# Designing a minibinder against a MarR family regulator

A phenylalanine sits on a helix of our target with a methionine and a leucine nearby, forming an oily patch bordered by histidines and charged side chains. The target is a MarR family transcriptional regulator from Anaerocolumna, and the binder is a helical miniprotein of 90 residues. The structures and binding effects here are a prediction model's presumably sensible guesses, and none has been measured.

Target sequence: MEKNITHEFIMVMNKLRKLTHKHHSKDMVHQGEFMMLGAIHGCMEENRANQKNDPGVKVSELSDKIHSTKPATSKMLNALEEKGYIERISDKKDRRVVYIRLSAAGEKIIKESLHRMHIFAECTIKRMGEEDAKDFIRLLNKFYDAVYEEMKDMKRDKEDCEKE

Starting binder: DDFFDFPMHMLFQILDALYDLFMAMLRKKEMEESEESSEEEEEEIEEKIESLAERLIHLLTIFASFFKGVDEDAVKALNDFADALSDFLQ

Here is the predicted structure of the unmutated complex.
């Protein structure tokens, strides 16, 4: 009956989204704990880039970065510590200051998980075939440009309304 | 199966938020074209779009953190996308 390109696109997007839901991590860390590991890693790399001598990241900085309360942050950190992915380190000058850093196991699981992501992407592209993968990338960039222009139009309309 | 755990799970949360944001933007466009919506309904959908965009910015920023020191091109791309969303909200 009615064939609607927009409807077909939405159905494809939803199929992809639902595919990702099939693989819930039932025996892995809580999702907030995943975000915490990323936040700790990122802060540690920023400290290295800025040549800071801190042994880790303060709990308050992590609480802010993940947009969580201090009790919820503490709970996530306790769970990660129990799993062996992080370490708590007291400041030598002020024992009230506690730093968080990734353990060797925490660094390893992040590195291995990123590697698995990369391999999955490579294998998926290979299954598409080189020509189809190149076409997909080209069309995806074209779609990005179209979305970006549509977002600009929506912002311009909002600004015109507010001027009235 | 643990095939999609850990930072892969964050990627799936980003895709989920992108889908929800896209659907909310489409709904807003439909409401504008119909001209049957109230001011309250229009404000509600705009608040939802802002909330979804803010969640997506947060997810992108944390996801980028995983790649720091590993893939700086990925860090830049993810943060550039988060910045574009932030600019959209302004």
């Amino acid at each position: 009956m009615e064939k609607n390109i927009t409807h077909e696109f939405i159905m494809v997007m939803n199929k992809l989204r639902k595919l990702t839901h099939k693989h819930h991590s039932k025996d892995m860390v809580h999702q907030g704990e995943f975000m915490m590991l990323g936040a700790i890693h990122g802060c540690m790399e920023e400290n290295r880039a800025n040549q800071k001598n801190d042994p880790g990241v303060k709990v308050s900085e992590l609480s802010d970065k993940i947009h969580s309360t201090k009790p919820a942050t503490s709970k996530m950190l306790n769970a990660l510590e129990e799993k062996g992915y992080i370490e708590r380190i007291s400041d030598k000058k002020d024992r009230r200051v506690v730093y968080i850093r990734l353990s060797a196991a925490g660094e390893k699981i992040i590195k291995e998980s990123l590697h698995r992501m990369h391999i999955f992407a490579e294998c998926t592209i290979k299954r598409m075939g080189e020509e189809d993968a190149k076409d997909f990338i080209r069309l995806l960039n074209k779609f990005y440009d179209a979305v970006y222009e549509e977002m600009k139009d929506m912002k311009r309309d909002k600004e015109d309304c507010e001027k009235e | 199966d643990d095939f999609f755990d850990f930072p892969m799970h964050m990627l799936f949360q980003i895709l989920d938020a992108l889908y929800d944001l896209f659907m909310a933007m489409l709904r807003k466009k439909e409401m504008e074209e119909s001209e049957e919506s109230s001011e309250e309904e229009e404000e509600e959908i705009e608040e939802k779009i802002e909330s979804l965009a803010e969640r997506l910015i947060h997810l992108l920023t944390i996801f980028a953190s995983f790649f720091k020191g590993v893939d700086e091109d990925a860090v830049k791309a993810l943060n550039d996308f988060a910045d574009a969303l932030s600019d959209f909200l302004q």

Each step mutates the binder and compares the result with the baseline, the best design so far.

1. What does F3L do in the binder's opening loop? Predicted binding is about the same. F3 rests against the target's F120, while the smaller leucine finds no steady partner. In this pose the ring's contact seems to be worth little, and the starting design stays the baseline.

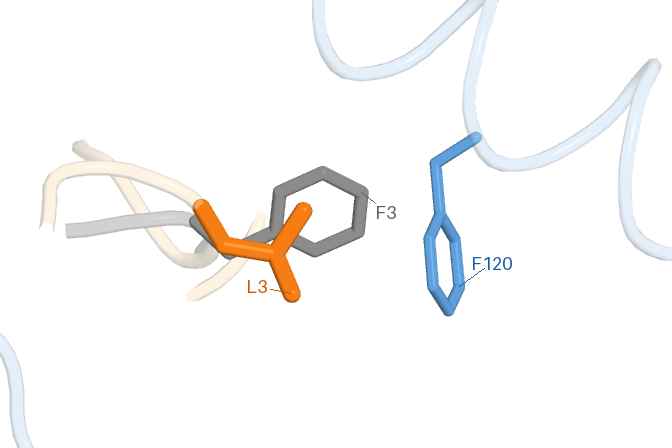
F3L near the target's F120, with the old side chain in gray, the new one in orange and target residues in blue. Dashes in these pictures mark polar contacts in a single prediction; the text follows the consensus of the predictions, so the two can differ.

2. How about F4T, at the start of the first helix? It is predicted to boost binding and becomes the baseline. F4 lies against the target's H23, whereas threonine only grazes I109, S113 and R116. The benefit may come from next door: the binder's F3 now reaches the target's H30 and L37, which suggests that the change lets the opening loop settle into the oily patch.

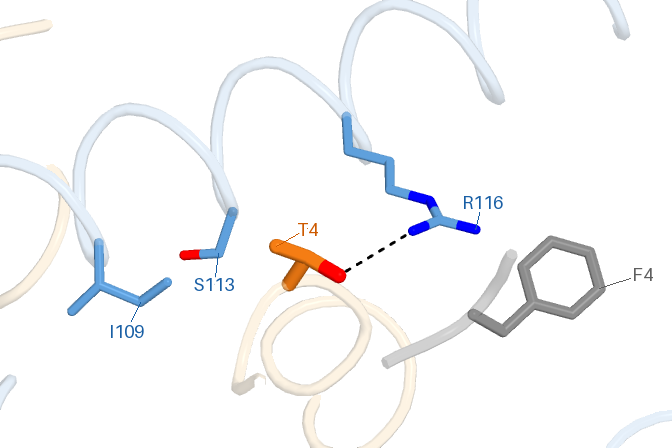
F4T with the target's I109, S113 and R116, the old binder laid onto the new pose.

3. What happens when F6Y adds a hydroxyl to a first-helix ring? The ranking hardly moves, so the baseline stands. Both side chains touch the target's H30, Q31 and F34, and the hydroxyl finds no hydrogen bond partner. A bond appears between the binder's S65 and the target's K65, without evident benefit.

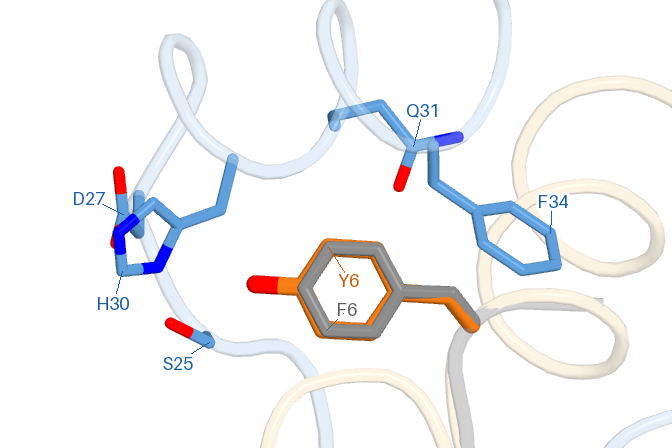
F6Y among the target's S25, D27, H30, Q31 and F34.

4. How does F22I/H58Y/I62D, spanning two helices, fare? It ranks lower and is dropped. Isoleucine at 22 trades the target's F9 and M13 for F143. Tyrosine at 58 stays beside H67 but loses histidine's hydrogen bonds to it and to the I66 backbone. Aspartate at 62 gives up K65 and I66 and sets a charge against oily M35. That looks costly, though the three effects cannot be separated.

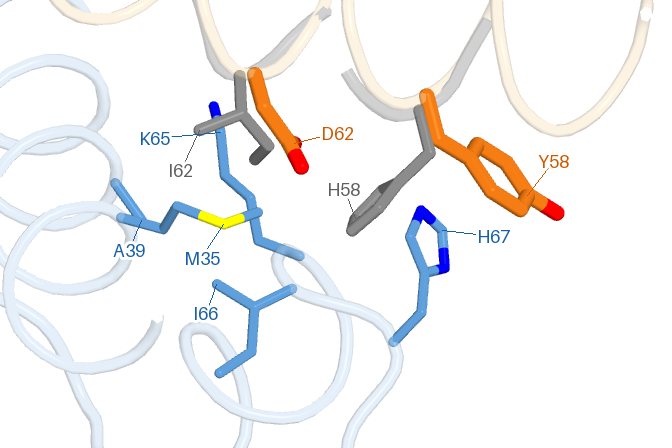
H58Y and I62D near the target's M35, A39, K65, I66 and H67.

5. What about H58L/S65T/K68N, on the second helix and the loop after it? Predicted binding is far weaker, and the baseline holds. Leucine touches the target's M35 and I66 but cannot make histidine's hydrogen bonds. Threonine adds a bond to the G38 backbone where serine only brushed the surface. Asparagine still touches E45 but loses lysine's salt bridge with E46 and the backbone bond to H41. The lost polar links plausibly outweigh the new one.

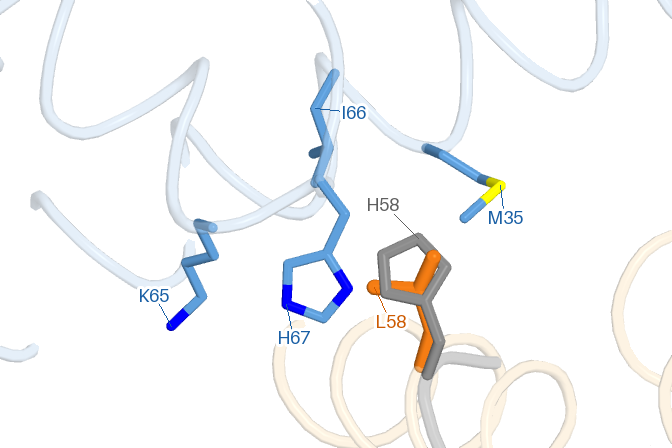
H58L beside the target's M35, K65, I66 and H67.

6. What comes of Y19I, midway along the first helix? This design is a better predicted binder and takes over as the baseline. Tyrosine touches the target's M13, N14 and R17, and isoleucine keeps M13 and R17. A compact hydrophobic side chain may fit more comfortably against methionine and the arginine's carbon stem. The binder's Q13 also regains a hydrogen bond to the target's Q31.

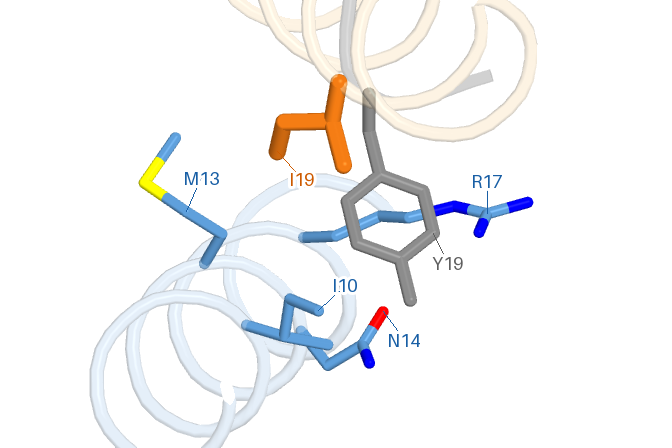
Y19I with the target's I10, M13, N14 and R17.

7. How does the binder respond to F3H/D5E/F81R? It ranks far lower, so none of these is kept. By now F3 nestles among the target's H30, E33, F34, L37, L80 and Y85, and the more polar histidine holds none of them. Glutamate at 5 loses aspartate's salt bridge with R116 despite having the same charge. Arginine at 81, on the third helix, still touches Y144. The emptied pocket is a likely cause, but it is not isolated here.

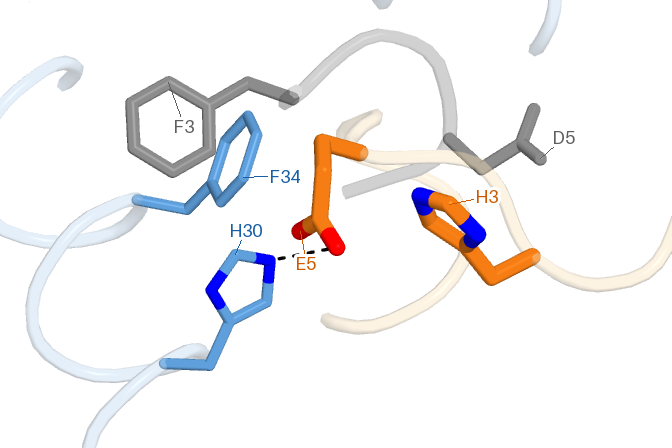
F3H and D5E with the target's H30 and F34, the old binder laid onto the new pose.

8. And F3L/F81E/D87E, which changes both ends of the chain? The trio is predicted to diminish binding sharply and is set aside. Leucine retains only the target's Y85 from the phenylalanine's pocket. On the third helix, glutamate at 81 adds a hydrogen bond to Y144, and the backbone bond from position 87 to K155 survives. The visible loss is at position 3, although the acidic mutations may contribute.

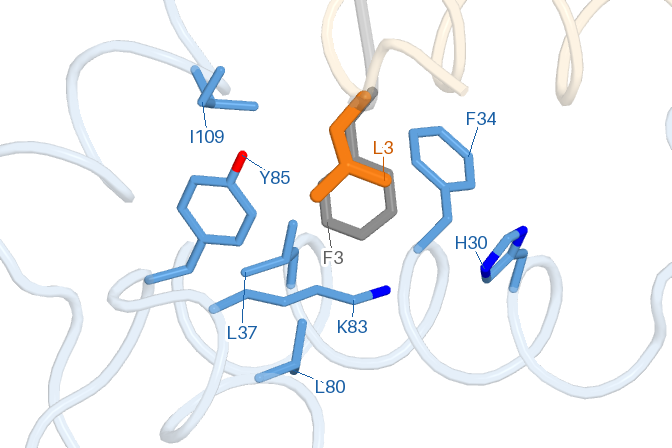
F3L amid the target's H30, F34, L37, L80, K83, Y85 and I109.

9. What does F3L do alone on this baseline? Predicted binding is weaker, and F3 stays. Leucine reaches the target's F34, Y85 and I109 but lets go of H30, E33, L37 and L80. The same mutation made little difference in step 1, when F3 lay against F120. A broad, flat ring seems to matter once there is a pocket for it to fill.

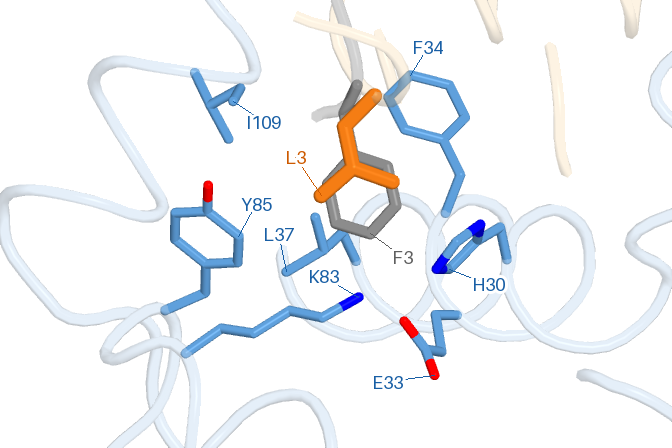
F3L with the target's H30, E33, F34, L37, K83, Y85 and I109.

10. What is the effect of T4Y, which puts a ring at the head of the first helix? The design ranks about level, and threonine remains. Tyrosine lies along the target's I109, E112 and R116 and hydrogen bonds to E112, where threonine only skims the surface. The added contacts do not explain the tie.

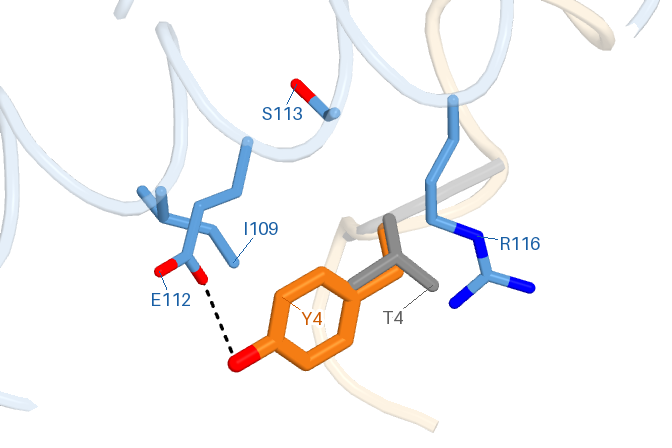
T4Y near the target's I109, E112, S113 and R116.

11. How does F6Y/D16S/V70Y turn out? It ranks higher, and all three mutations enter the baseline. Y6 keeps its ring contacts and hydrogen bonds to the target's S25. Serine at 16 exchanges aspartate's bond to T20 for one to H21. In the loop after the second helix, valine has no steady partner, but tyrosine reaches H41, K111 and L114. F6Y alone was neutral on an earlier baseline, which hints at the other two, but no single mutation can claim the gain.

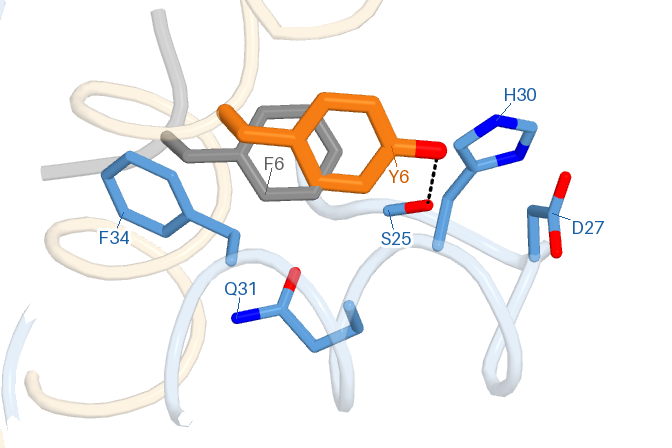
F6Y surrounded by the target's S25, D27, H30, Q31 and F34.

12. Where does P7R/S65N/G69N leave the design? It is a much poorer predicted binder and is discarded. Proline fits against the target's F34, S113 and M117. Arginine loses M117 and forms a salt bridge with E112, but also comes close to the like charge of R116. Asparagine at 65 touches G42 and loses the hydrogen bond that serine now makes to the target's K65, while asparagine at 69 leans on E45. Either charge repulsion or the lost bond could contribute.

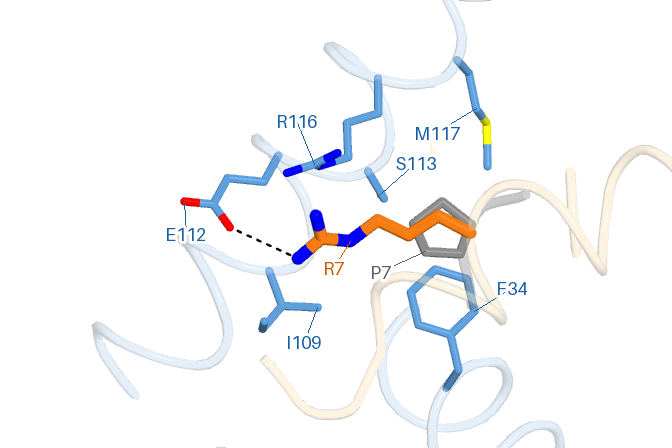
P7R with the target's F34, I109, E112, S113, R116 and M117.

13. What does F3L do now that Y6 is nearby? It is predicted to diminish binding, so the baseline is unchanged. The phenylalanine's pocket now includes the target's I109, yet leucine holds only Y85. The binder's Y6 also loses its bond to S25, suggesting that the ring helps position the start of the helix.

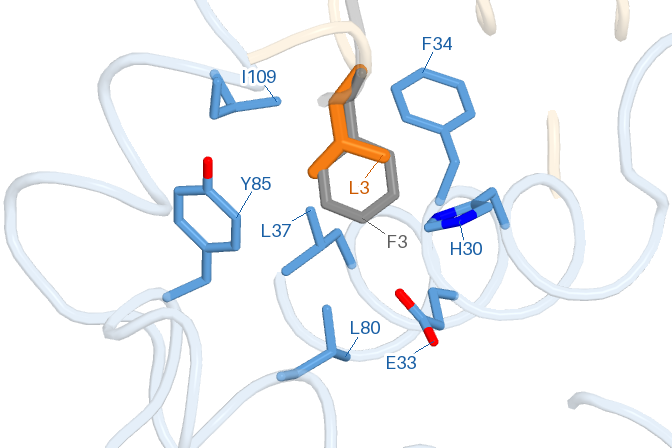
F3L among the target's H30, E33, F34, L37, L80, Y85 and I109.

14. What follows from M8W on the first helix? The design ranks lower, and methionine stays. Methionine touches the target's F120, and tryptophan adds R116 and M117. Meanwhile, the binder's Y6 parts from S25 and its L11 from F120. The rigid double ring may gain its contacts by nudging its neighbors out of place.

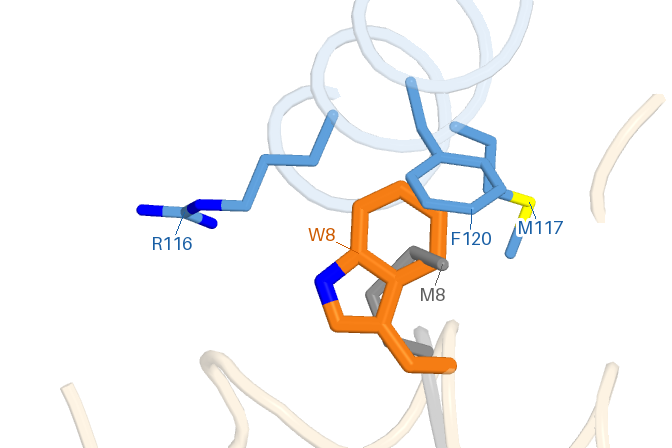
M8W against the target's R116, M117 and F120.

15. How does T4Y fare on the current baseline? This time predicted binding is weaker, and T4 is retained. Tyrosine makes the same contacts as in step 10, but it now replaces a threonine that rests on the target's R116 and bonds to it through the backbone. That bond goes, as do the binder's L11 contact with F120 and F12 contact with H24. The swap probably costs more because there is more to lose.

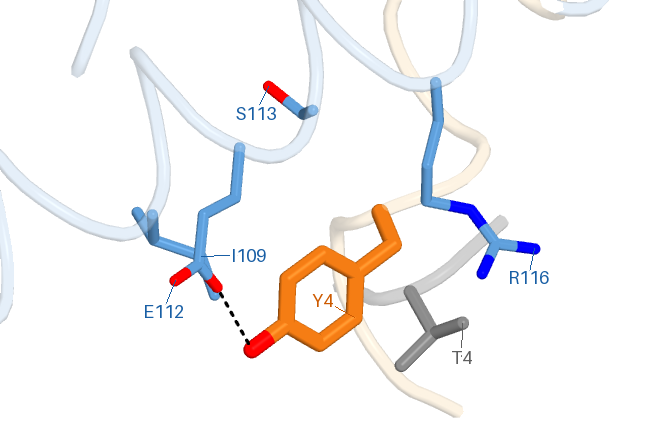
T4Y alongside the target's I109, E112, S113 and R116.

16. What do P7L/Q13G/S65N do together? The design is a poorer predicted binder and is not kept. Leucine holds the target's S113 and M117 but loses F34. Glycine gives up glutamine's contact with H24 and bond to Q31, and it tends to loosen helices. Asparagine swaps the bond to the target's K65 for contact with G38 and G42. The whole pose shifts and F3 loses part of its pocket, making blame hard to assign.

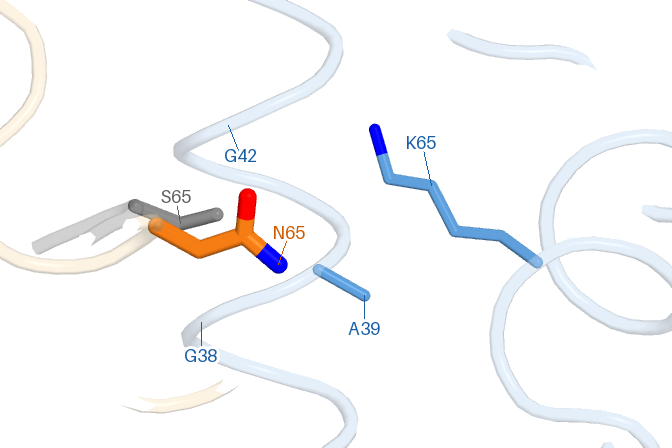
S65N near the target's G38, A39, G42 and K65.

17. What about F88Y, near the end of the third helix? Predicted binding is essentially unchanged, and the baseline stands. Tyrosine keeps phenylalanine's contact with the target's M151 and extends to M154 and K155. This edge of the site seems to accept either ring.

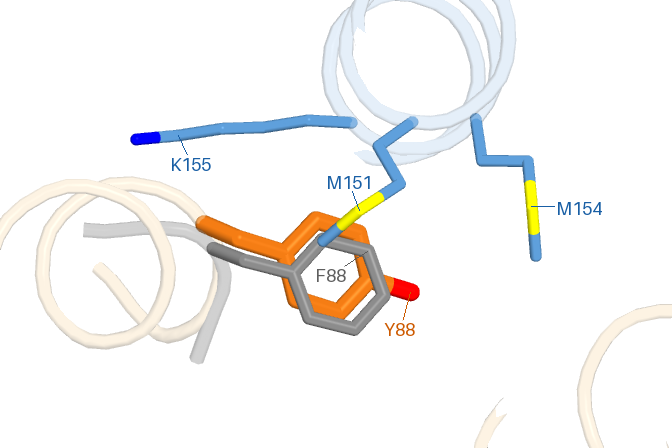
F88Y with the target's M151, M154 and K155.

18. What does S65N do by itself? It ranks far lower, so serine stays. Asparagine loses the hydrogen bond to the target's K65 and presses against G38 and G42, while the binder's H58 loses its bond to the I66 backbone. Glycines let helices approach closely, so a larger side chain may act as a wedge. That fits the lower rank of every design with asparagine or threonine here, though the contacts do not explain why step 16 suffers less.

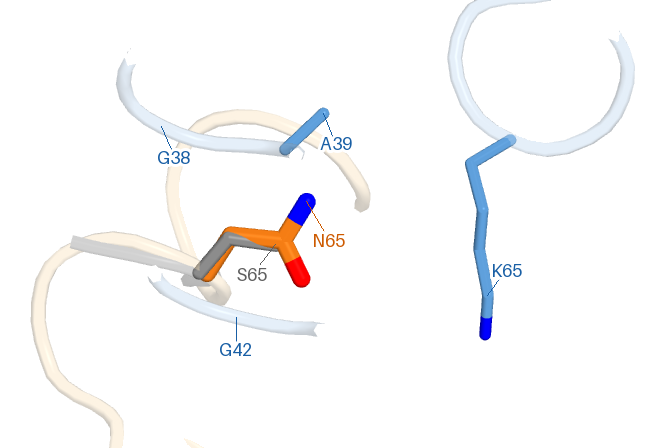
S65N facing the target's G38, A39, G42 and K65.

The best design overall is the baseline from step 11, which carries F4T/F6Y/D16S/Y19I/V70Y. It ranks far above the start, and its interface is predicted with confidence.

Final binder: DDFTDYPMHMLFQILSALIDLFMAMLRKKEMEESEESSEEEEEEIEEKIESLAERLIHLLTIFASFFKGYDEDAVKALNDFADALSDFLQ

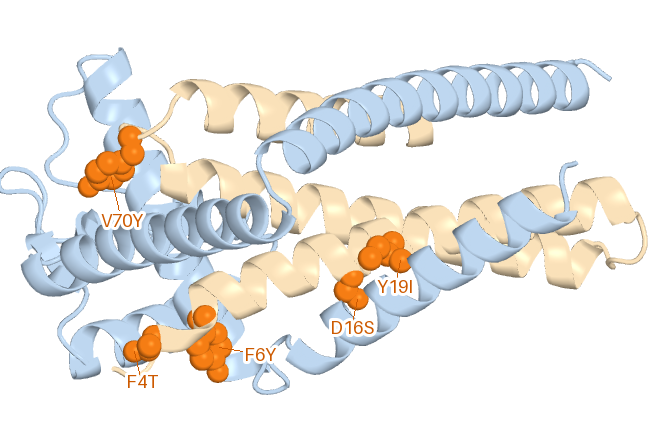
The final complex, with the target in pale blue, the binder in pale orange and the side chains that differ from the start as orange spheres.

So what does this target want? The predictions favor a hydrophobic center, with phenylalanine at binder position 3 filling the pocket around the target's F34, L37, L80 and Y85. Either phenylalanine or tyrosine serves at 6 and at 88. Compact or flexible side chains suit the first helix: threonine at 4, methionine at 8 against the target's F120, and isoleucine at 19 against M13. The binder's M10, F66 and F67, never varied, cover the target's F34, M35, L114 and M117.

On the second helix, the predictions favor a small serine at 65, close to the target's G38 and K65. Evidence from combined mutations also supports proline at 7, glutamine at 13, serine at 16, phenylalanine at 22, histidine at 58, isoleucine at 62 and tyrosine at 70, along with lysine at 68 to pair with the target's E46.

They argue against shrinking position 3 once it occupies its pocket, placing bulky rings at 4 or 8, and enlarging 65. More tentatively, they disfavor a negative charge against the target's M35 or a positive one beside its R116. Extra contacts alone do not reliably improve predicted binding, especially when neighboring residues lose theirs.